# Tuning a nanobody against DNA polymerase III subunit chi

The target is the chi subunit of DNA polymerase III, part of the bacterial replication machinery, here from Gammaproteobacteria. The site combines a helix bearing acidic residues and a tryptophan with neighboring loops that offer hydrophobic side chains and exposed backbone.

Target sequence: MTQIDFYTLADEQEAARLDFACRLIETIWRKGHQLYVFVDDDVAVAHLDELLWAFRADSFVPHARLDSQVQAPIHVGCDEAGGTHHDVLVNLAAQIPACFSRFERVTEIITADEQVLQNKREAWRFYRQRGYPLKHHDMRR

Starting nanobody: QVQLQESGGGLVQAGGSLRLSCAVSGISASLAFMYWYRQAPGKQRELVAIITPEGRIKYADSAKGRFTISRDNTKNTVYLQMDNLKPEDTAVYYCNANYDGEKYWGQGTQVTVSS

Here is the predicted structure of the unmutated complex.
């Protein structure tokens, strides 16, 4: 059954959320997992693609846009059907993608931004009501 | 099977140049994420450069402006042109491919830069 992980950050800025996401994606990939990173739209796909490229000067995570059809352990997309990866979904979108239950783990990232906070409270209720195992990682230390 | 074979290493004086080659067999280099790594004695293996299937290129800070990665699809070979070499570039250089969820490594080629 899909395991849901929520990470709560102290920052309210989307830039901090995306930086945390890039570092988490790298960590998950280094453990040998394949990932789908789901974002809201094509503009967000392009933005995250560039962030993954640039966030570390001396490290390159192998990633590609889902719609490029490039074989990569990390795909970035806004397609709710997903691709072929089944290990980890990193959800950076407002919606929960239809493919979420095909993954072994789903990651949700929460900031102090009011819109994100409200949206992810709704996501928490969605998973809880359906009986998915939930874990909360409080990063506000 | 997938094989990566590095060549072109050797001894060179500081300020000199070398061109490393990575001959790829068993896959098309144009479909893989192709990396150059290096490892100096007693140090961790570090990334030097990457070329992606789409031809996008990134360099580590230590390589920028001095090293050039390229790919020749007709020879299925990836190159690392190293210019203005410094003693701190002395290391074993490894070619690496990431393809279809697997990582493949070459045997490495020694580069020694004398001062």
């Amino acid at each position: 059954m899909t395991q849901i992980d929520f990470y709560t950050l102290a920052d309210e800025q989307e830039a901090a959320r995306l930086d945390f996401a890039c570092r988490l994606i790298e960590t998950i990939w280094r453990k040998g997992h394949q990932l789908y990173v789901f974002v809201d739209d094509d503009v967000a796909v392009a933005h995250l693609d560039e962030l993954l490229w640039a966030f570390r000067a001396d490290s390159f995570v192998p990633h590609a846009r889902l719609d490029s059809q490039v074989q990569a352990p990390i795909h970035v997309g806004c397609d709710e059907a997903g691709g072929t990866h089944h290990d980890v979904l990193v959800n950076l979108a407002a919606q929960i993608p239809a493919c979420f239950s095909r993954f072994e783990r789903v990651t949700e990232i929460i900031t102090a931004d009011e819109q994100v906070l409200q949206n992810k409270r709704e996501a928490w209720r969605f998973y809880r009501q359906r009986g998915y195992p939930l874990k909360h990682h409080d990063m506000r230390r | 099977q997938v094989q990566l074979q590095e060549s072109g290493g050797g001894l060179v004086q500081a300020g000199g140049s070398l061109r490393l080659s990575c001959a790829v067999s068993g896959i098309s280099a144009s479909l893989a994420f192709m990396y150059w790594y290096r490892q100096a004695p007693g140090k961790q293996r570090e990334l030097v450069a990457i070329i992606t299937p789409e031809g996008r290129i990134k360099y580590a800070d230590s390589a920028k402006g001095r090293f050039t990665i390229s790919r020749d699809n007709t020879k299925n070979t990836v190159y690392l042109q190293m210019d203005n070499l410094k003693p701190e570039d002395t290391a074993v250089y490894y070619c690496n491919a990431n393809y279809d969820g697997e990582k493949y490594w070459g045997q490495g080629t020694q580069v020694t830069v004398s001062s």

All structures and binding changes here are computed, not measured. Numbering is sequential along each chain and follows no antibody scheme.

In the starting model, the target's Phe60 is surrounded by binder Leu47, Ile50 and Lys58, while binder Tyr35 hydrogen-bonds to its backbone. The target's Trp53 meets binder Thr52, Arg56 and Lys58. Each design modifies the parent sequence, meaning the best one so far.

## 1. I50D/Y59L

I50D/Y59L is computed to be strongly unfavorable. Binder Ile50 in CDR2 rests against target Phe60, whereas binder Tyr59 only grazes target Ala57 and Phe60. The variant has no reliably modelled complex. Placing a carboxylate against an aromatic ring is the likelier problem, though the two replacements are not separated.

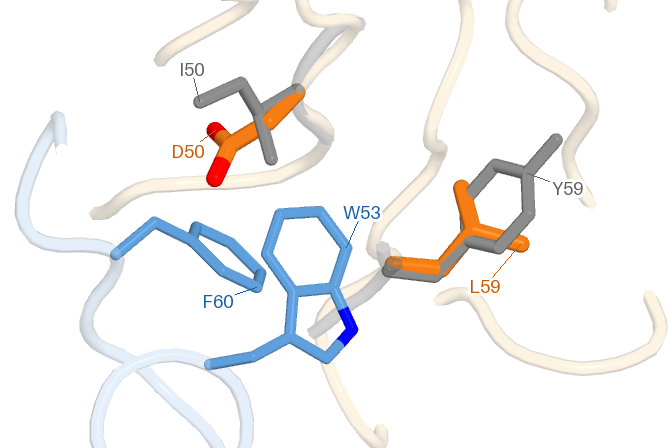
I50D/Y59L laid onto the parent pose near target Trp53 and Phe60, with old side chains gray, new ones orange and target residues blue. These views use one predicted model apiece and draw its polar contacts as dashes; the text counts only contacts that most of the models share.

## 2. K58R/N98F/K103H

Predicted affinity falls sharply with K58R/N98F/K103H. Binder Lys58 hydrogen-bonds to the backbone of target Trp53 and Arg56, while binder Asn98 and Lys103 make only marginal contacts. The new arrangement is uncertain. Arginine keeps the charge, but its broad guanidinium may not fit where lysine's amine does.

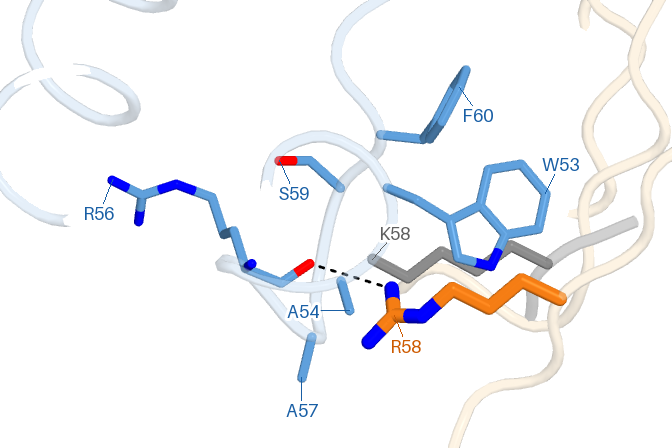
K58R beside target Trp53, Arg56, Ser59 and Phe60.

## 3. I50R/P53S/K103L

I50R/P53S/K103L is predicted to destabilize the complex greatly. In the parent, binder Ile50 contacts target Phe60 and binder Pro53 contacts target Val70; the variant cannot be placed with confidence. Both charges have now fared badly at binder position 50, suggesting a need for a nonpolar side chain, although neither is tested alone.

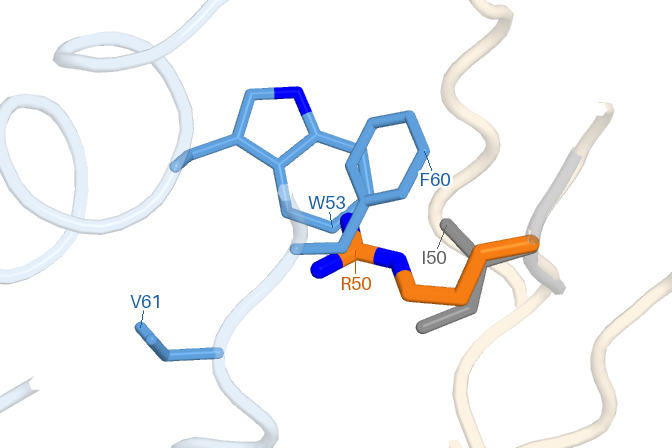
I50R laid onto the parent pose near target Trp53, Phe60 and Val61.

## 4. P53R/E54Q/I57V

With P53R/E54Q/I57V, predicted affinity drops steeply. Binder Pro53 and Glu54 both lean on target Val70, and binder Ile57 just brushes target Trp53. No dependable pose emerges. Exchanging a compact, rigid proline for a long cation could disturb both the Val70 contact and the shape of CDR2.

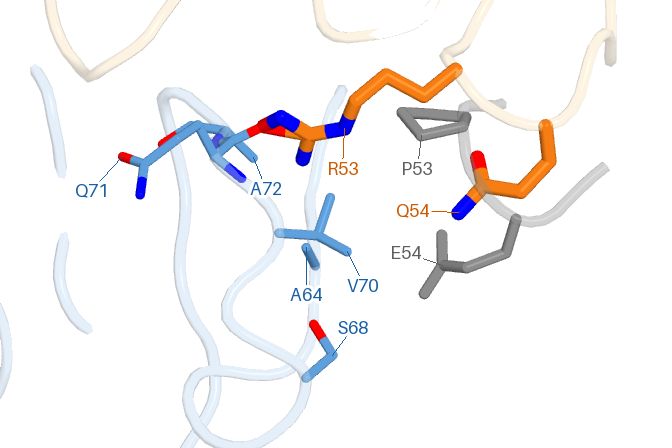
P53R/E54Q near target Val70, Gln71 and Ala72.

## 5. I57M/N98Q

I57M/N98Q is computed to be favorable and becomes the parent sequence. Binder Met57 skims target Trp53, as isoleucine did. In CDR3, Gln98 keeps asparagine's faint contacts with target Trp29 and Pro62 but drops the one with Pro73. These contacts do not explain the gain.

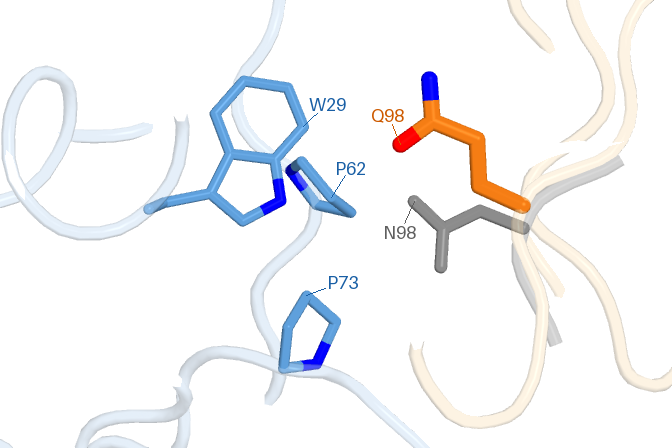
N98Q near target Trp29, Pro62 and Pro73.

## 6. F33N/Y35K

A large fall in predicted affinity follows F33N/Y35K. In the parent's CDR1, Phe33 lies against target Phe60, Pro62, His63, Val70 and Ala72, while binder Tyr35 contacts Phe60 and bonds to its backbone. The variant's placement is unresolved, plausibly because a small amide and a flexible cation cannot cover this largely nonpolar patch as the rings do.

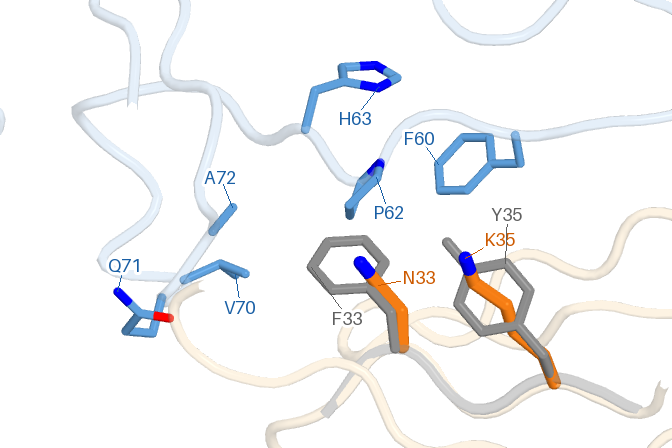
F33N/Y35K laid onto the parent pose near target Phe60, Pro62, His63, Val70 and Ala72.

## 7. P53L/Y99N

P53L/Y99N is computed to be highly unfavorable. The parent sets Pro53 against target Val70 and Tyr99 against target Gln71; the new contacts cannot be trusted. Leucine is still hydrophobic, so if position 53 is responsible, proline's shape or backbone restraint probably matters.

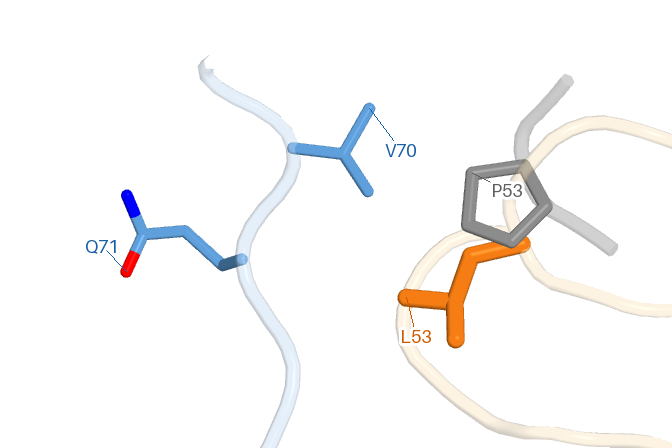
P53L beside target Val70 and Gln71.

## 8. Q98Y/Y99R/G101N

Q98Y/Y99R/G101N is predicted to destabilize the complex severely. Locally it looks attractive: binder Tyr98 meets target Pro73, binder Arg99 trades packing for a hydrogen bond to target Gln71, and binder Asn101 settles against target Gln34. Elsewhere, binder Phe33 loses target His63, and binder Tyr35 loses its backbone bond to target Phe60. The altered CDR3 may shift the nanobody, but these changes do not clearly account for so large a penalty.

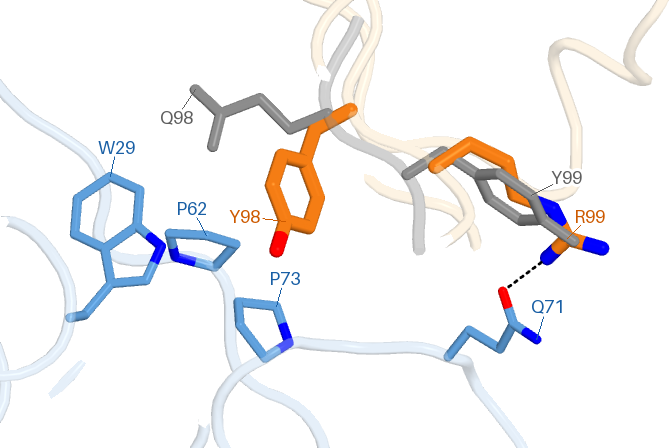
Q98Y/Y99R near target Trp29, Pro62, Gln71 and Pro73.

## 9. I50V/Y99V/G101M

Predicted affinity rises with I50V/Y99V/G101M, and all three replacements enter the parent sequence. Where binder Gly101 scarcely reached target Gln34, Met101 spreads across target Trp29, Gly32, His33, Gln34 and Pro73. Binder Val50 still meets target Phe60, while Val99 makes lighter contact with target Gln71 than tyrosine did. Binder Gln98 now rests on target Pro62, and binder Asp100 gains a hydrogen bond to target Gln34.

Flexible, nonpolar methionine filling unused space is a reasonable explanation, though it is not isolated. The His63 contact and Tyr35 bond lost in design 8 disappear here too, so neither seems essential.

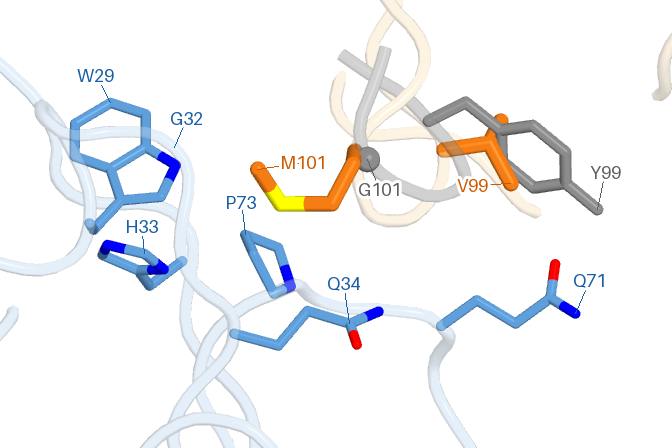
G101M/Y99V among target Trp29, Gly32, His33, Gln34, Gln71 and Pro73.

## 10. R56Y/D100Y

R56Y/D100Y is computed to be very unfavorable. Binder Tyr56 keeps arginine's contact with target Trp53 but gives up its salt bridges to target Asp49 and Glu50. Binder Tyr100 still bonds to target Gln34 and adds packing against Gln71, Ala72 and His85, yet loses the backbone-to-backbone hydrogen bond with Gln71. Contacts around target Phe60 also rearrange. Extra aromatic surface apparently does not repay the lost polar interactions.

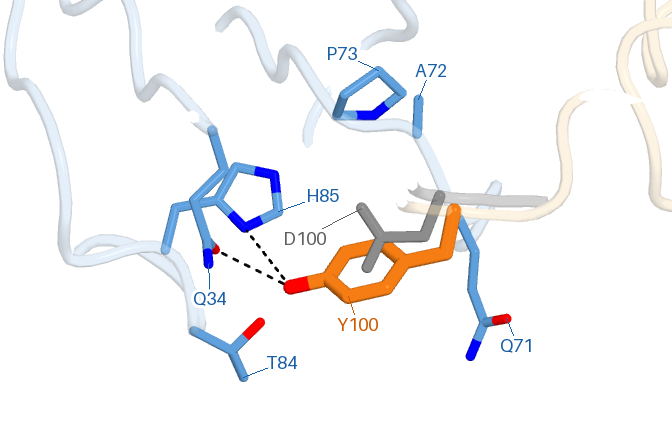
D100Y near target Gln34, Gln71, Ala72 and His85.

## 11. F33M/Q98R

F33M/Q98R brings a steep fall in predicted affinity. Binder Phe33 and Gln98 both contact target Pro62 in the parent, and the variant gives no trustworthy pose. Methionine may be a poor substitute for a flat ring, or arginine may be too large and charged for this spot.

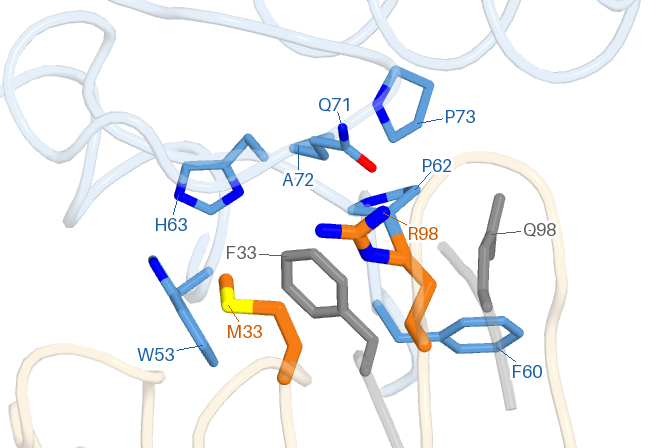
F33M/Q98R near target Phe60, Pro62, Ala72 and Pro73.

## 12. P53N/E54Q/K58T

P53N/E54Q/K58T is predicted to be strongly destabilizing. In this parent, binder Lys58 bonds to the backbone of target Trp53, Arg56 and Ser59, which threonine is probably too short to reach. Binder Pro53 and Glu54, both against target Val70, change as well. Without a reliable model of the variant, the penalty cannot be divided among them.

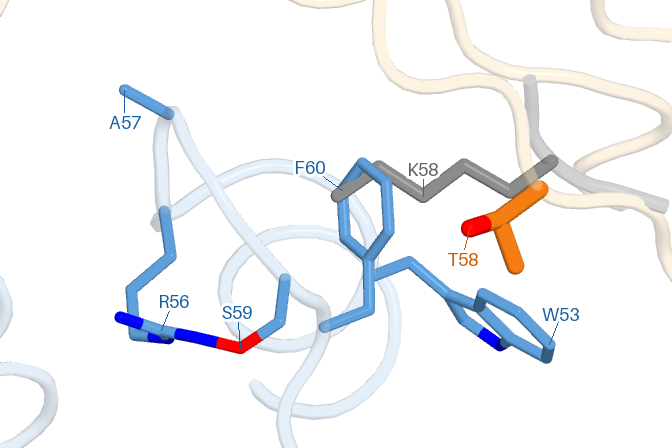
K58T beside target Trp53, Arg56, Ser59 and Phe60.

## 13. T52N/Y59F/V99A

Predicted affinity falls with T52N/Y59F/V99A. Binder Asn52 keeps threonine's contact with target Trp53 but not Phe60, and binder Phe59 and Ala99 lose light contacts with target Ala57 and Gln71, respectively. Binder Asp100 no longer bonds to target Gln34, and binder Lys103 takes over from Met101 at target Trp29. A loosened CDR3 may be the cost, despite the return of binder Tyr35's hydrogen bond.

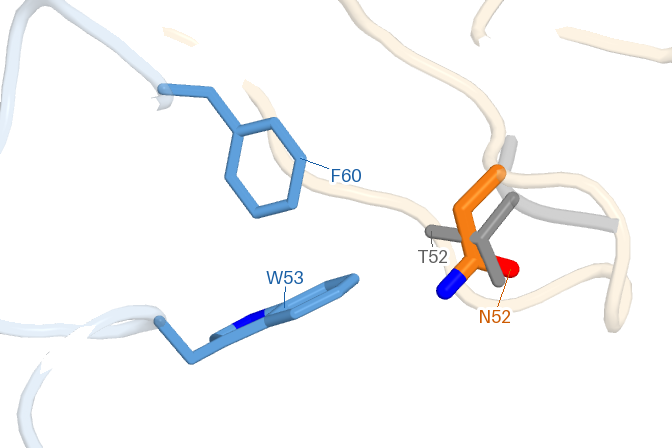
T52N beside target Trp53 and Phe60.

## 14. R56Y/V99I/D100N

R56Y/V99I/D100N is computed to be unfavorable. Binder Ile99 sits more firmly on target Gln71, and binder Asn100 preserves the bonds to target Gln34 and the Gln71 backbone. Binder Tyr56 again lacks the salt bridges, and packing around target Phe60 again shifts. The shared loss points toward binder Arg56, while the retained backbone bond may explain why the penalty is milder than in design 10.

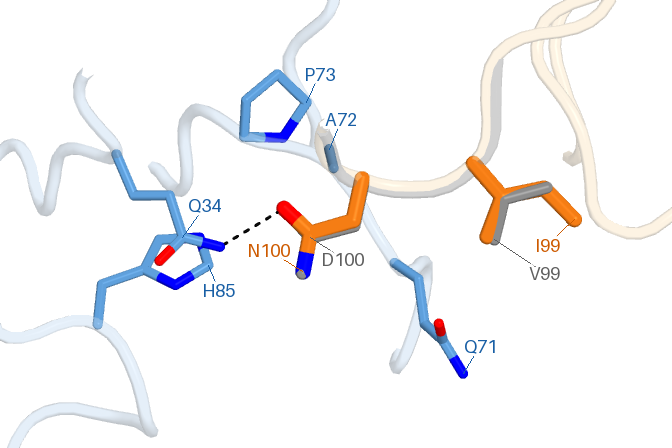
D100N/V99I near target Gln34, Gln71 and Pro73.

## 15. F33W/V99L/D100W

With F33W/V99L/D100W, the complex is predicted to be far less stable. Binder Phe33 already fits among target Phe60, Pro62, Val70 and Ala72, and binder Val99 and Asp100 lie along target Gln71. All three replacements add bulk, so crowding is plausible, but the modelled pose is too uncertain to confirm it.

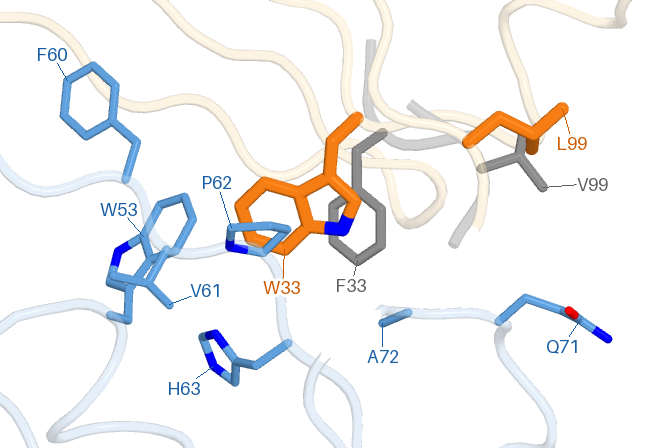
F33W/V99L near target Phe60, Pro62, Gln71 and Ala72.

## 16. S28P/T52A/E102Q

S28P/T52A/E102Q is predicted to stabilize the complex, and the replacements are kept. Binder Ala52 retains target Trp53 but loses Phe60, and binder Glu54 leaves target Val70. Binder positions 28 and 102 have no persistent target contact before or after, so the contacts do not explain the improvement. Proline might stiffen CDR1, or removing a negative charge might help.

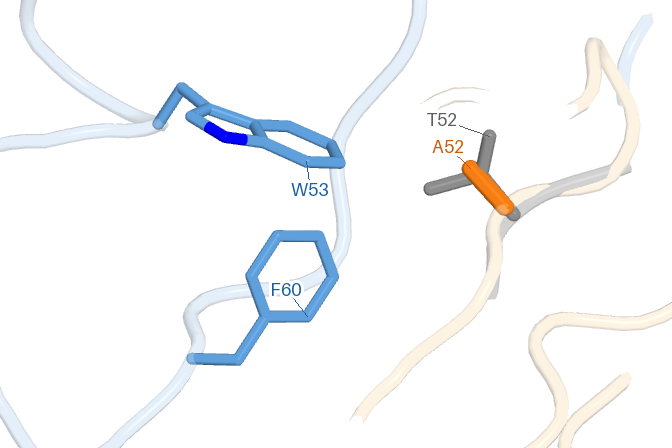
T52A beside target Trp53 and Phe60.

## What this target wants from a binder

Design 16 is the best overall, with predicted affinity far above the start. It carries S28P/I50V/T52A/I57M/N98Q/Y99V/G101M/E102Q.

Final nanobody: QVQLQESGGGLVQAGGSLRLSCAVSGIPASLAFMYWYRQAPGKQRELVAVIAPEGRMKYADSAKGRFTISRDNTKNTVYLQMDNLKPEDTAVYYCNAQVDMQKYWGQGTQVTVSS

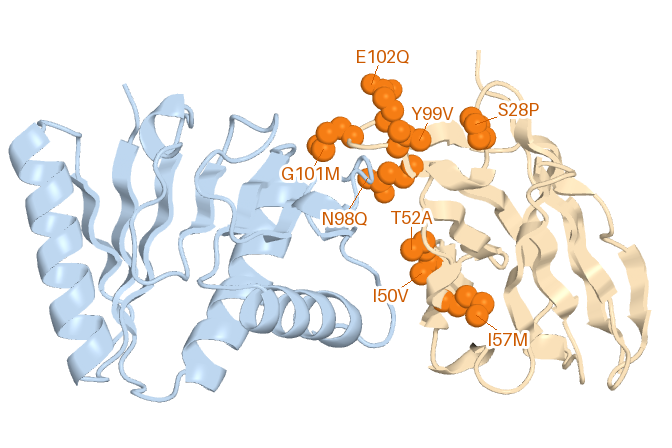
The final complex, with the target pale blue, the binder pale orange and side chains that differ from the start as orange spheres.

The predictions favor nonpolar cover for the target's Phe60, Pro62 and Val70. On the binder, that means Phe33 and Tyr35, an aliphatic valine or isoleucine at 50, and proline at 53. At the target helix, they favor long cations: binder Arg56 to pair with target Asp49 and Glu50, and binder Lys58 to reach the backbone around target Trp53. A side chain as small as alanine suffices at binder position 52.

In CDR3, the favored combination is Gln98 against target Pro62, Val99 beside target Gln71, Asp100 bonding to target Gln34 and the Gln71 backbone, and a long, flexible Met101 reaching target Trp29 and Pro73.

The predictions argue against charge at binder position 50, replacing Phe33, Pro53, Arg56 or Lys58, and large aromatics at 98 or 100. Since every design changes several residues, these preferences are inferences from combinations. Overall, the predictions favor adding packing while keeping the salt bridges and the backbone bonds made by binder Lys58 and Asp100.